# Mutations in a nanobody against a DUF2922 domain-containing protein

The target is a DUF2922 domain-containing protein from Sporosarcina.

Target sequence: MSEFQITLHFNDNESFIMNLPASSLEDASVKVTQMIQDKHIHQDIKKDSYIKGYNLGMVQRFHVSNR

Starting nanobody, with residues counted straight along the chain: QVQLVESGGGLVQPGGSLRLSCVASGFPVYGFLINWFRQAPGKEREFVAGVLGTASRTYYADSVKGRFTVSRDDAKNTVYLQMNSLKPEDTGVYYCKRSASGEEDDLWGQGTQVTVSS

The predicted pose of the binder on its target:
Amino acid sequence: MSEFQITLHFNDNESFIMNLPASSLEDASVKVTQMIQDKHIHQDIKKDSYIKGYNLGMVQRFHVSNR
Amino acid sequence: QVQLVESGGGLVQPGGSLRLSCVASGFPVYGFLINWFRQAPGKEREFVAGVLGTASRTYYADSVKGRFTVSRDDAKNTVYLQMNSLKPEDTGVYYCKRSASGEEDDLWGQGTQVTVSS
């Protein structure tokens, strides 16, 4: 099973990239859609000792590509 | 600073059970995607099971569906893999992984050996 790259786009031109295991582009798209529906809060831990959270329930658009 | 540590592997007979633990340090498991992989001798690492997102949705490779259960305990910052009805083909080193996201690279644990043999 490969990993796929997910590019999430939010308001104000902010974007975030994450990777996840999936069997196909279609399967990865389903998993991303489920995370959006579930309002998954993904964290991004910066070296400068702060934590940023991305509420996937606020995603405007996304695309899936091979990693 | 950040790490994943697997434990609970061992030698068991076919039909037996094991429970693996993956303890995370330096970040909370619920804020990331944590997945189990395994590697048999001479083969590439393959996906086994994972917990997807804050709602704790679970996904399984076809070869383990109905036999393995993944779960997450946020209070202990741990992901578990309950392995039942073990078969010789389940033999391998089991790893947990946090896939790369944002500026964070892939993070792998050191692995725990599971051997299923008579």

Every structure and every binding effect below is calculated, and none has been measured.

## S99Y

The first mutant carries S99Y, in CDR3, and is computed to be strongly unfavorable against the parent, which here is the starting nanobody. In the parent, binder Ser99 hydrogen-bonds to target Glu3 and rests against target Asn19, both on strands. With Tyr99 the model no longer settles on a trustworthy arrangement of the two chains, so the new side chain's contacts cannot be read. A likely reason is size: tyrosine is far bulkier than serine, and this spot may lack room for it. The parent stays as it was.

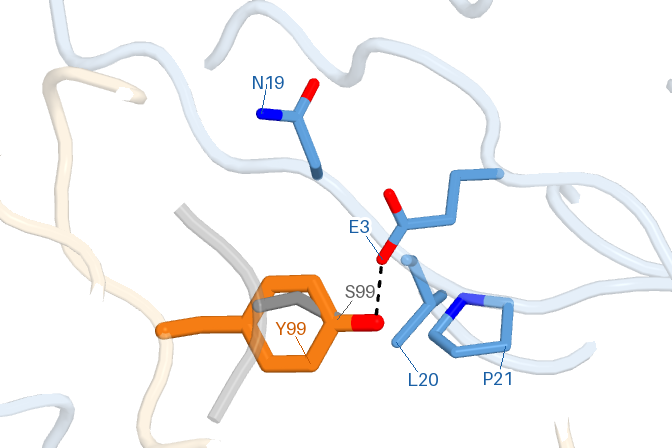
Close-up of S99Y near target residues Glu3, Asn19, Leu20 and Pro21, with the old side chain in gray, the new one in orange and the target's residues in blue. Dashes in these pictures mark polar contacts in a single prediction; a bond that most other predictions lack is treated as absent in the text.

## D106S

D106S, near the end of CDR3, is computed to be strongly unfavorable. Binder Asp106 forms a salt bridge with target Arg67, at the target's C-terminal end, although it also sits close to target Glu3, which carries the same negative charge. Serine has no charge, so it cannot keep the salt bridge, and the prediction again gives no dependable placement of the binder. The result suggests that the attraction to Arg67 matters more than the repulsion from Glu3. The mutation is dropped.

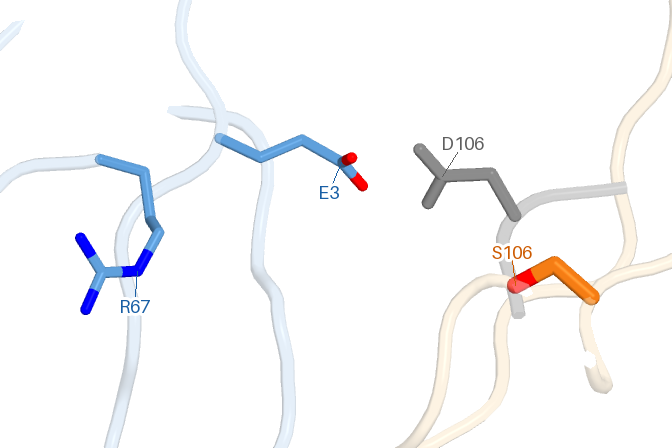
Close-up of D106S near target residues Glu3 and Arg67.

## S101T

S101T, in the middle of CDR3, is computed to be unfavorable, though less severely than a mutation that costs the model its pose. Binder Ser101 nestles against target Phe16, Met18 and His42 and also hydrogen-bonds to His42. Thr101 keeps that hydrogen bond but loses the close packing with all three residues. Threonine is only slightly larger than serine, so the likeliest reading is that the extra bulk disturbs a snug fit. The parent keeps Ser101.

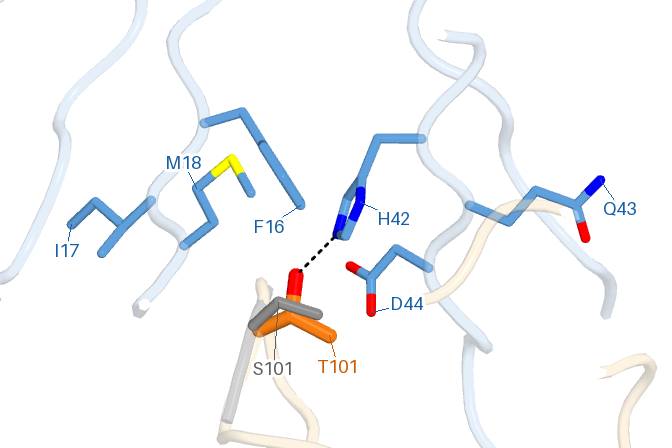
Close-up of S101T near target residues Phe16, Ile17, Met18, His42, Gln43 and Asp44.

## A55R

A55R, in CDR2, is computed to be favorable. Binder Ala55 lies against target Asp38, on a helix, and Arg55 lies against the same residue. The model shows no distinct salt bridge between them, but a positive side chain beside a negative one is a sensible match, and that may account for the gain. Elsewhere, binder Phe27 and Glu104 both pick up contact with target Ile45. This mutant becomes the parent, so Arg55 is carried forward.

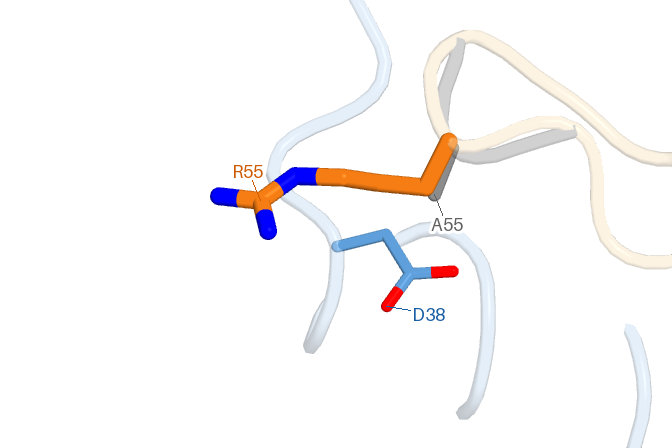
Close-up of A55R near target residue Asp38.

## F27A

F27A, at the start of CDR1, is computed to be strongly unfavorable. In the current parent, binder Phe27 packs against target Ile45, a greasy residue on a strand. Alanine keeps only a small stub of that side chain, and the predicted complex loses its well-defined pose. The loss of a large aromatic surface beside isoleucine is a plausible cause, although without a reliable pose the contacts cannot confirm it. Phe27 stays.

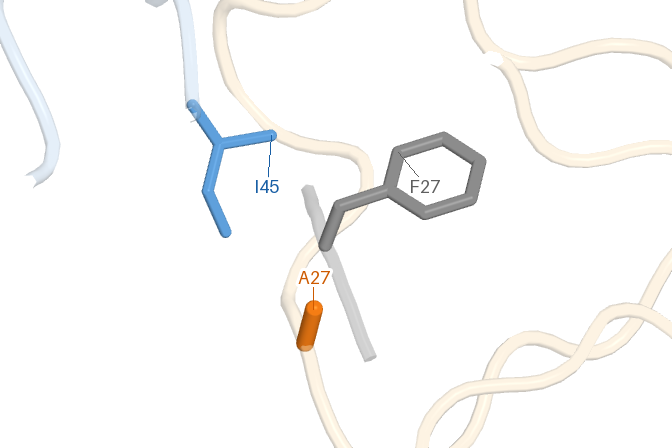
Close-up of F27A near target residue Ile45.

## F32Y and R57M

F32Y in CDR1 and R57M in CDR2 are made together, and the double mutant is computed to be strongly unfavorable. Binder Phe32 packs against target His42, Gln43 and Ile45; Tyr32 instead makes a side-chain hydrogen bond to the backbone of Ile45. Binder Arg57 lies along target Gln34 and Asp38 and forms a salt bridge with Asp38, whereas Met57 moves into contact with target Met35. Contacts from binder Phe27, Pro28 and Thr54 disappear as well. Losing the charge pair with Asp38 probably hurts, but the two mutations cannot be separated here. Neither is kept.

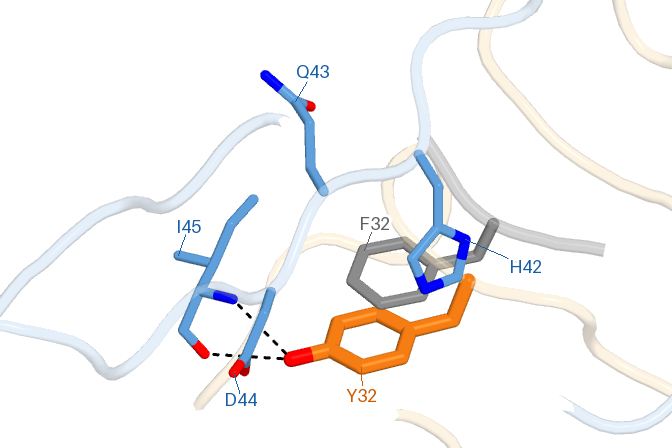
Close-up of F32Y near target residues His42, Gln43, Asp44 and Ile45.

## L33S and G53H

L33S in CDR1 joins G53H in CDR2, and the pair is computed to be strongly unfavorable. Binder Leu33 fills a hydrophobic patch made by target Met18, Leu20 and Met35; Ser33 has no lasting contact with the target. At the other site, Gly53 only grazes target His40, while His53 packs against it. That new contact does not rescue the mutant, which also loses contacts from binder Pro28, Gly31 and Phe32. A small polar residue is a poor substitute for leucine in such a greasy patch, which may explain much of the loss, though the share due to G53H is unknown. The parent is unchanged.

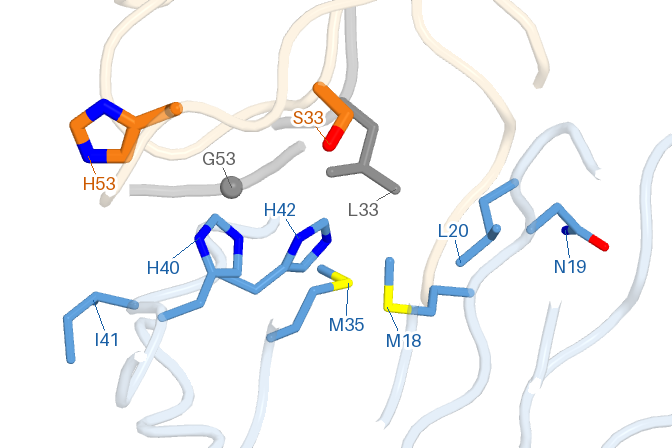
Close-up of L33S and G53H near target residues Met18, Asn19, Leu20, Met35, His40, Ile41 and His42.

## R57L

R57L, tested alone in CDR2, is computed to be strongly unfavorable. Binder Arg57 packs against target Gln34 and Asp38 and holds a salt bridge with Asp38. Leu57 stays near both residues but makes only glancing contact, and with no charge it cannot pair with the aspartate. That missing charge is the simplest explanation. Three contacts elsewhere also go: binder Pro28 with target Gln43, Phe32 with His42, and the Thr54 side chain's hydrogen bond to His40. Arg57 remains in the parent.

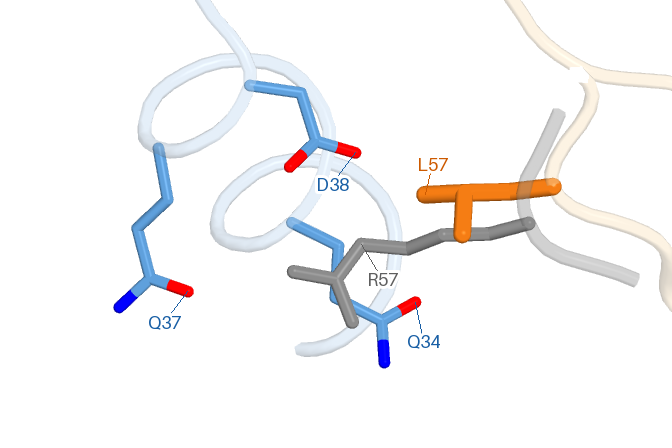
Close-up of R57L near target residues Gln34, Gln37 and Asp38.

## G31A

G31A, in CDR1, is computed to be favorable. The backbone of binder Gly31 hydrogen-bonds to target His42 and to the backbone of target Gln43. Ala31 keeps both bonds, and its small side chain adds packing against Gln43. That extra contact, gained without disturbing the backbone pairing, is a reasonable explanation. The gain comes despite two losses: binder Phe27 no longer touches target Ile45, and Arg57 no longer packs against Asp38, though their salt bridge remains. The mutant becomes the new parent, carrying Ala31 and Arg55.

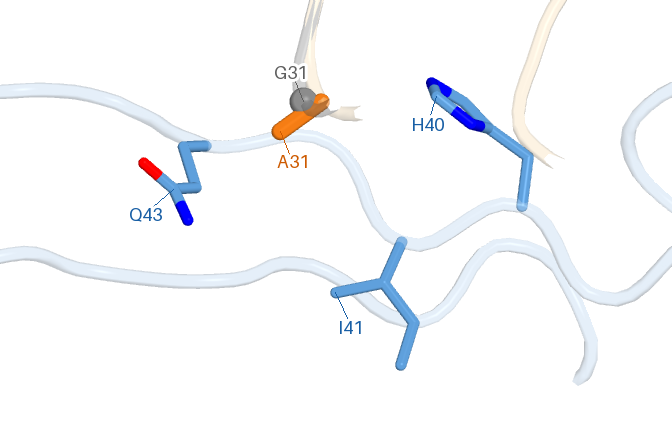
Close-up of G31A near target residues His40, Ile41 and Gln43.

## S99Y in the Ala31, Arg55 parent

S99Y returns in this new setting, and once more it is computed to be strongly unfavorable. Binder Ser99 still hydrogen-bonds to target Glu3 and sits against Asn19, and with Tyr99 the model again fails to place the binder reliably. The two mutations carried forward since the first test do not make the site tolerant of tyrosine, which fits the idea that it is too large here. Ser99 stays in place.

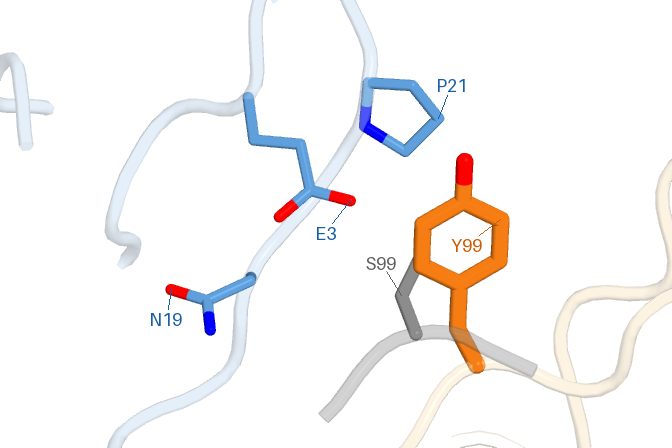
Close-up of S99Y near target residues Glu3, Asn19 and Pro21.

## R57K and A100G

R57K in CDR2 is paired with A100G in CDR3, and the double mutant is computed to be strongly unfavorable. Binder Arg57 packs against target Gln34 and bridges to Asp38, while the backbone of Ala100 makes hydrogen bonds to target Asn19. No trustworthy pose emerges for the mutant, so it is unclear which of these contacts survive. Glycine makes the chain more flexible, which could loosen the backbone pairing, but R57K may be equally responsible. Neither mutation is carried on.

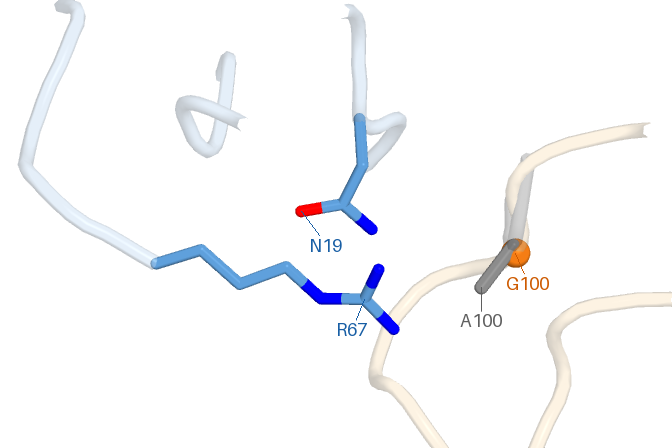
Close-up of A100G near target residues Asn19 and Arg67, with the variant laid onto the earlier design's pose.

## A31P and Y59L

A31P in CDR1 and Y59L in CDR2, made together, are computed to be strongly unfavorable. Binder Ala31 relies on its backbone for hydrogen bonds to target His42 and Gln43; binder Tyr59 packs against target Lys31 and hydrogen-bonds to Gln34. The mutant has no dependable pose. Proline lacks the backbone N–H of other residues and leucine lacks tyrosine's hydroxyl, so either change could cost hydrogen bonds. Which one matters more cannot be told. The parent keeps Ala31 and Tyr59.

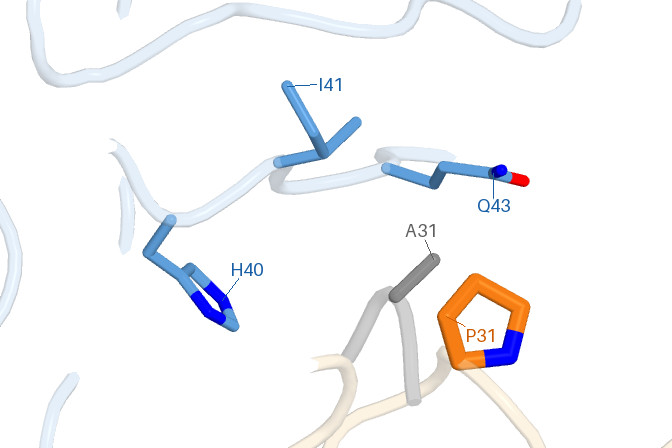
Close-up of A31P near target residues His40, Ile41 and Gln43.

## A31Q

A31Q, alone in CDR1, is computed to be unfavorable. Gln31 gains a good deal locally: it packs against target Ile41 and Gln43, hydrogen-bonds to Gln43 through its side chain and keeps the backbone pairing with Gln43. It loses the backbone hydrogen bond to His42, however, and binder Ser101 and Glu103 lose their packing against target His42 and Lys46. The longer side chain may shift the binder slightly, so that local gains are paid for elsewhere. Ala31 is retained.

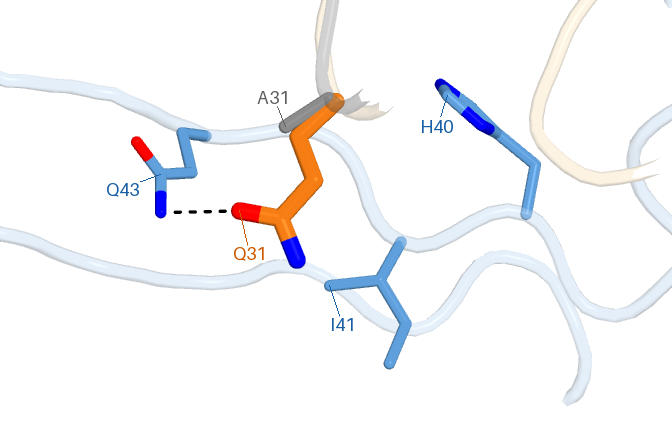
Close-up of A31Q near target residues His40, Ile41 and Gln43.

## F32H and N35W

F32H and N35W, both in CDR1, are computed to be favorable as a pair. Binder Phe32 packs against target His42, Gln43 and Ile45; His32 touches only Gln43 but adds a side-chain hydrogen bond to its backbone. Binder Asn35 sits against target Pro21, and Trp35 covers both Pro21 and Lys31. Tryptophan's broad aromatic surface suits that spot and may drive the gain, but the share of each mutation is unknown.

Around them, binder Leu33 trades target Met35 for His42, the Ser99 side chain hydrogen-bonds to the backbone of Asn19, and Glu104 packs against Asp44. Binder Phe47 loses Pro21 and Leu52 loses Lys31. Both mutations join Ala31 and Arg55 in the new parent.

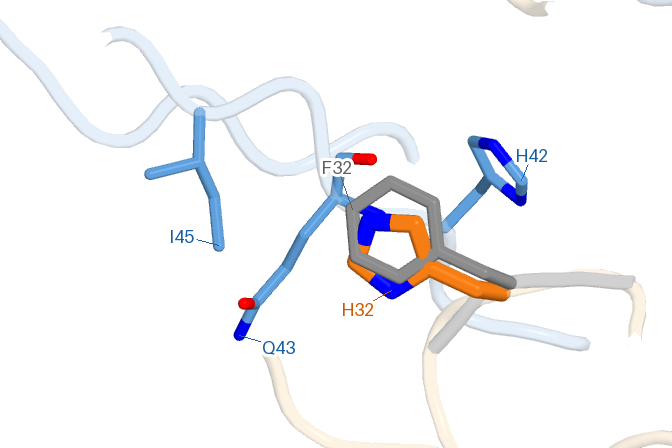
Close-up of F32H near target residues His42, Gln43 and Ile45.

## Y30R and R57K

Y30R in CDR1 and R57K in CDR2 form a double mutant computed to be unfavorable. Position 30 hardly changes, since tyrosine and arginine alike only skim target His40 and Ile41. Lys57 still packs against target Gln34, but the salt bridge that Arg57 makes with Asp38 is gone, as are binder Leu33's contact with His42 and Tyr59's hydrogen bond to Gln34. Lysine has arginine's charge but a different shape, and here it seems not to replace it, although Y30R may contribute. The parent stands.

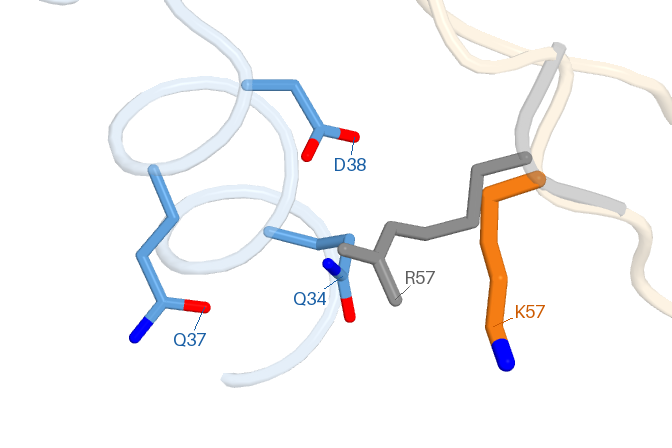
Close-up of R57K near target residues Gln34, Gln37 and Asp38.

## H32F and R57Y

H32F in CDR1, made with R57Y in CDR2, is computed to be unfavorable. Phe32 regains packing against target His42, Gln43 and Ile45 but gives up the hydrogen bond to the Gln43 backbone. Tyr57 packs against target Gln34 and Asp38 without a salt bridge. Some contacts even appear, with binder Leu33 reaching Met35 and the backbones of Thr54 and Arg55 bonding to Asp38, so a tally of contacts does not explain the result. The lost charge pair at Asp38 is one plausible cause; the return to phenylalanine may be another. Both mutations are set aside.

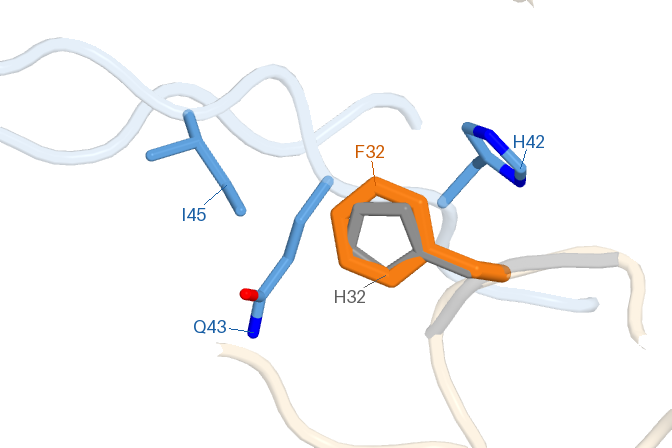
Close-up of H32F near target residues His42, Gln43 and Ile45.

## The best design

The best design is the parent that carries G31A, F32H, N35W and A55R. Against the starting nanobody it is computed to be strongly favorable, with a confidently predicted interface.

Best design sequence: QVQLVESGGGLVQPGGSLRLSCVASGFPVYAHLIWWFRQAPGKEREFVAGVLGTRSRTYYADSVKGRFTVSRDDAKNTVYLQMNSLKPEDTGVYYCKRSASGEEDDLWGQGTQVTVSS

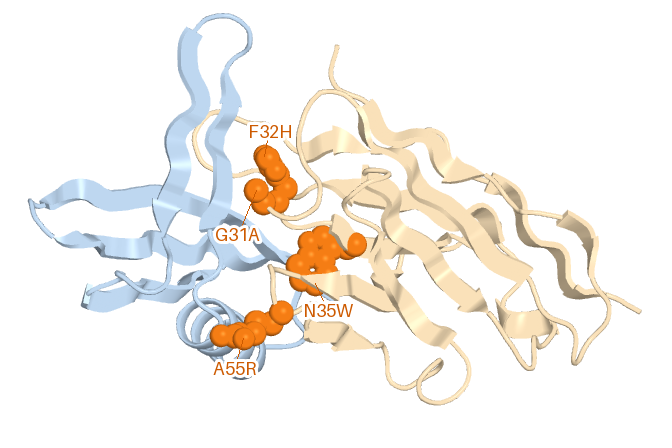
The whole final complex, with the target in pale blue, the binder in pale orange and the side chains that differ from the start as orange spheres.

## What this target wants from a binder

The predictions favor a positive charge facing target Asp38. Arg57 is the clearest case: leucine alone is strongly unfavorable there, and methionine, lysine and tyrosine all appear in unfavorable pairs. Arginine at 55, beside the same aspartate, is favorable by itself. At the target's other end, Asp106 should keep its negative charge for Arg67.

In CDR1, position 31 favors a small side chain that leaves the backbone pairing with His42 and Gln43 intact. Alanine improves on glycine, glutamine is worse, and proline fails in a pair. Phe27 should stay large and aromatic. Leu33 probably needs to stay hydrophobic, though serine was tried there only alongside G53H. Tryptophan at 35, over Pro21 and Lys31, and histidine at 32 are favored together, and their separate merits remain open.

CDR3 runs close along the target strand that holds Phe16 to Asn19, and it favors small residues. Ser99 should not become tyrosine, and even threonine is unfavorable at 101. Ala100 and Tyr59 are best left alone for now, since the changes tried there fail only in company. Above all, the predictions advise against trading the Asp38 salt bridge for extra packing, and against adding bulk where CDR3 lies close to the target.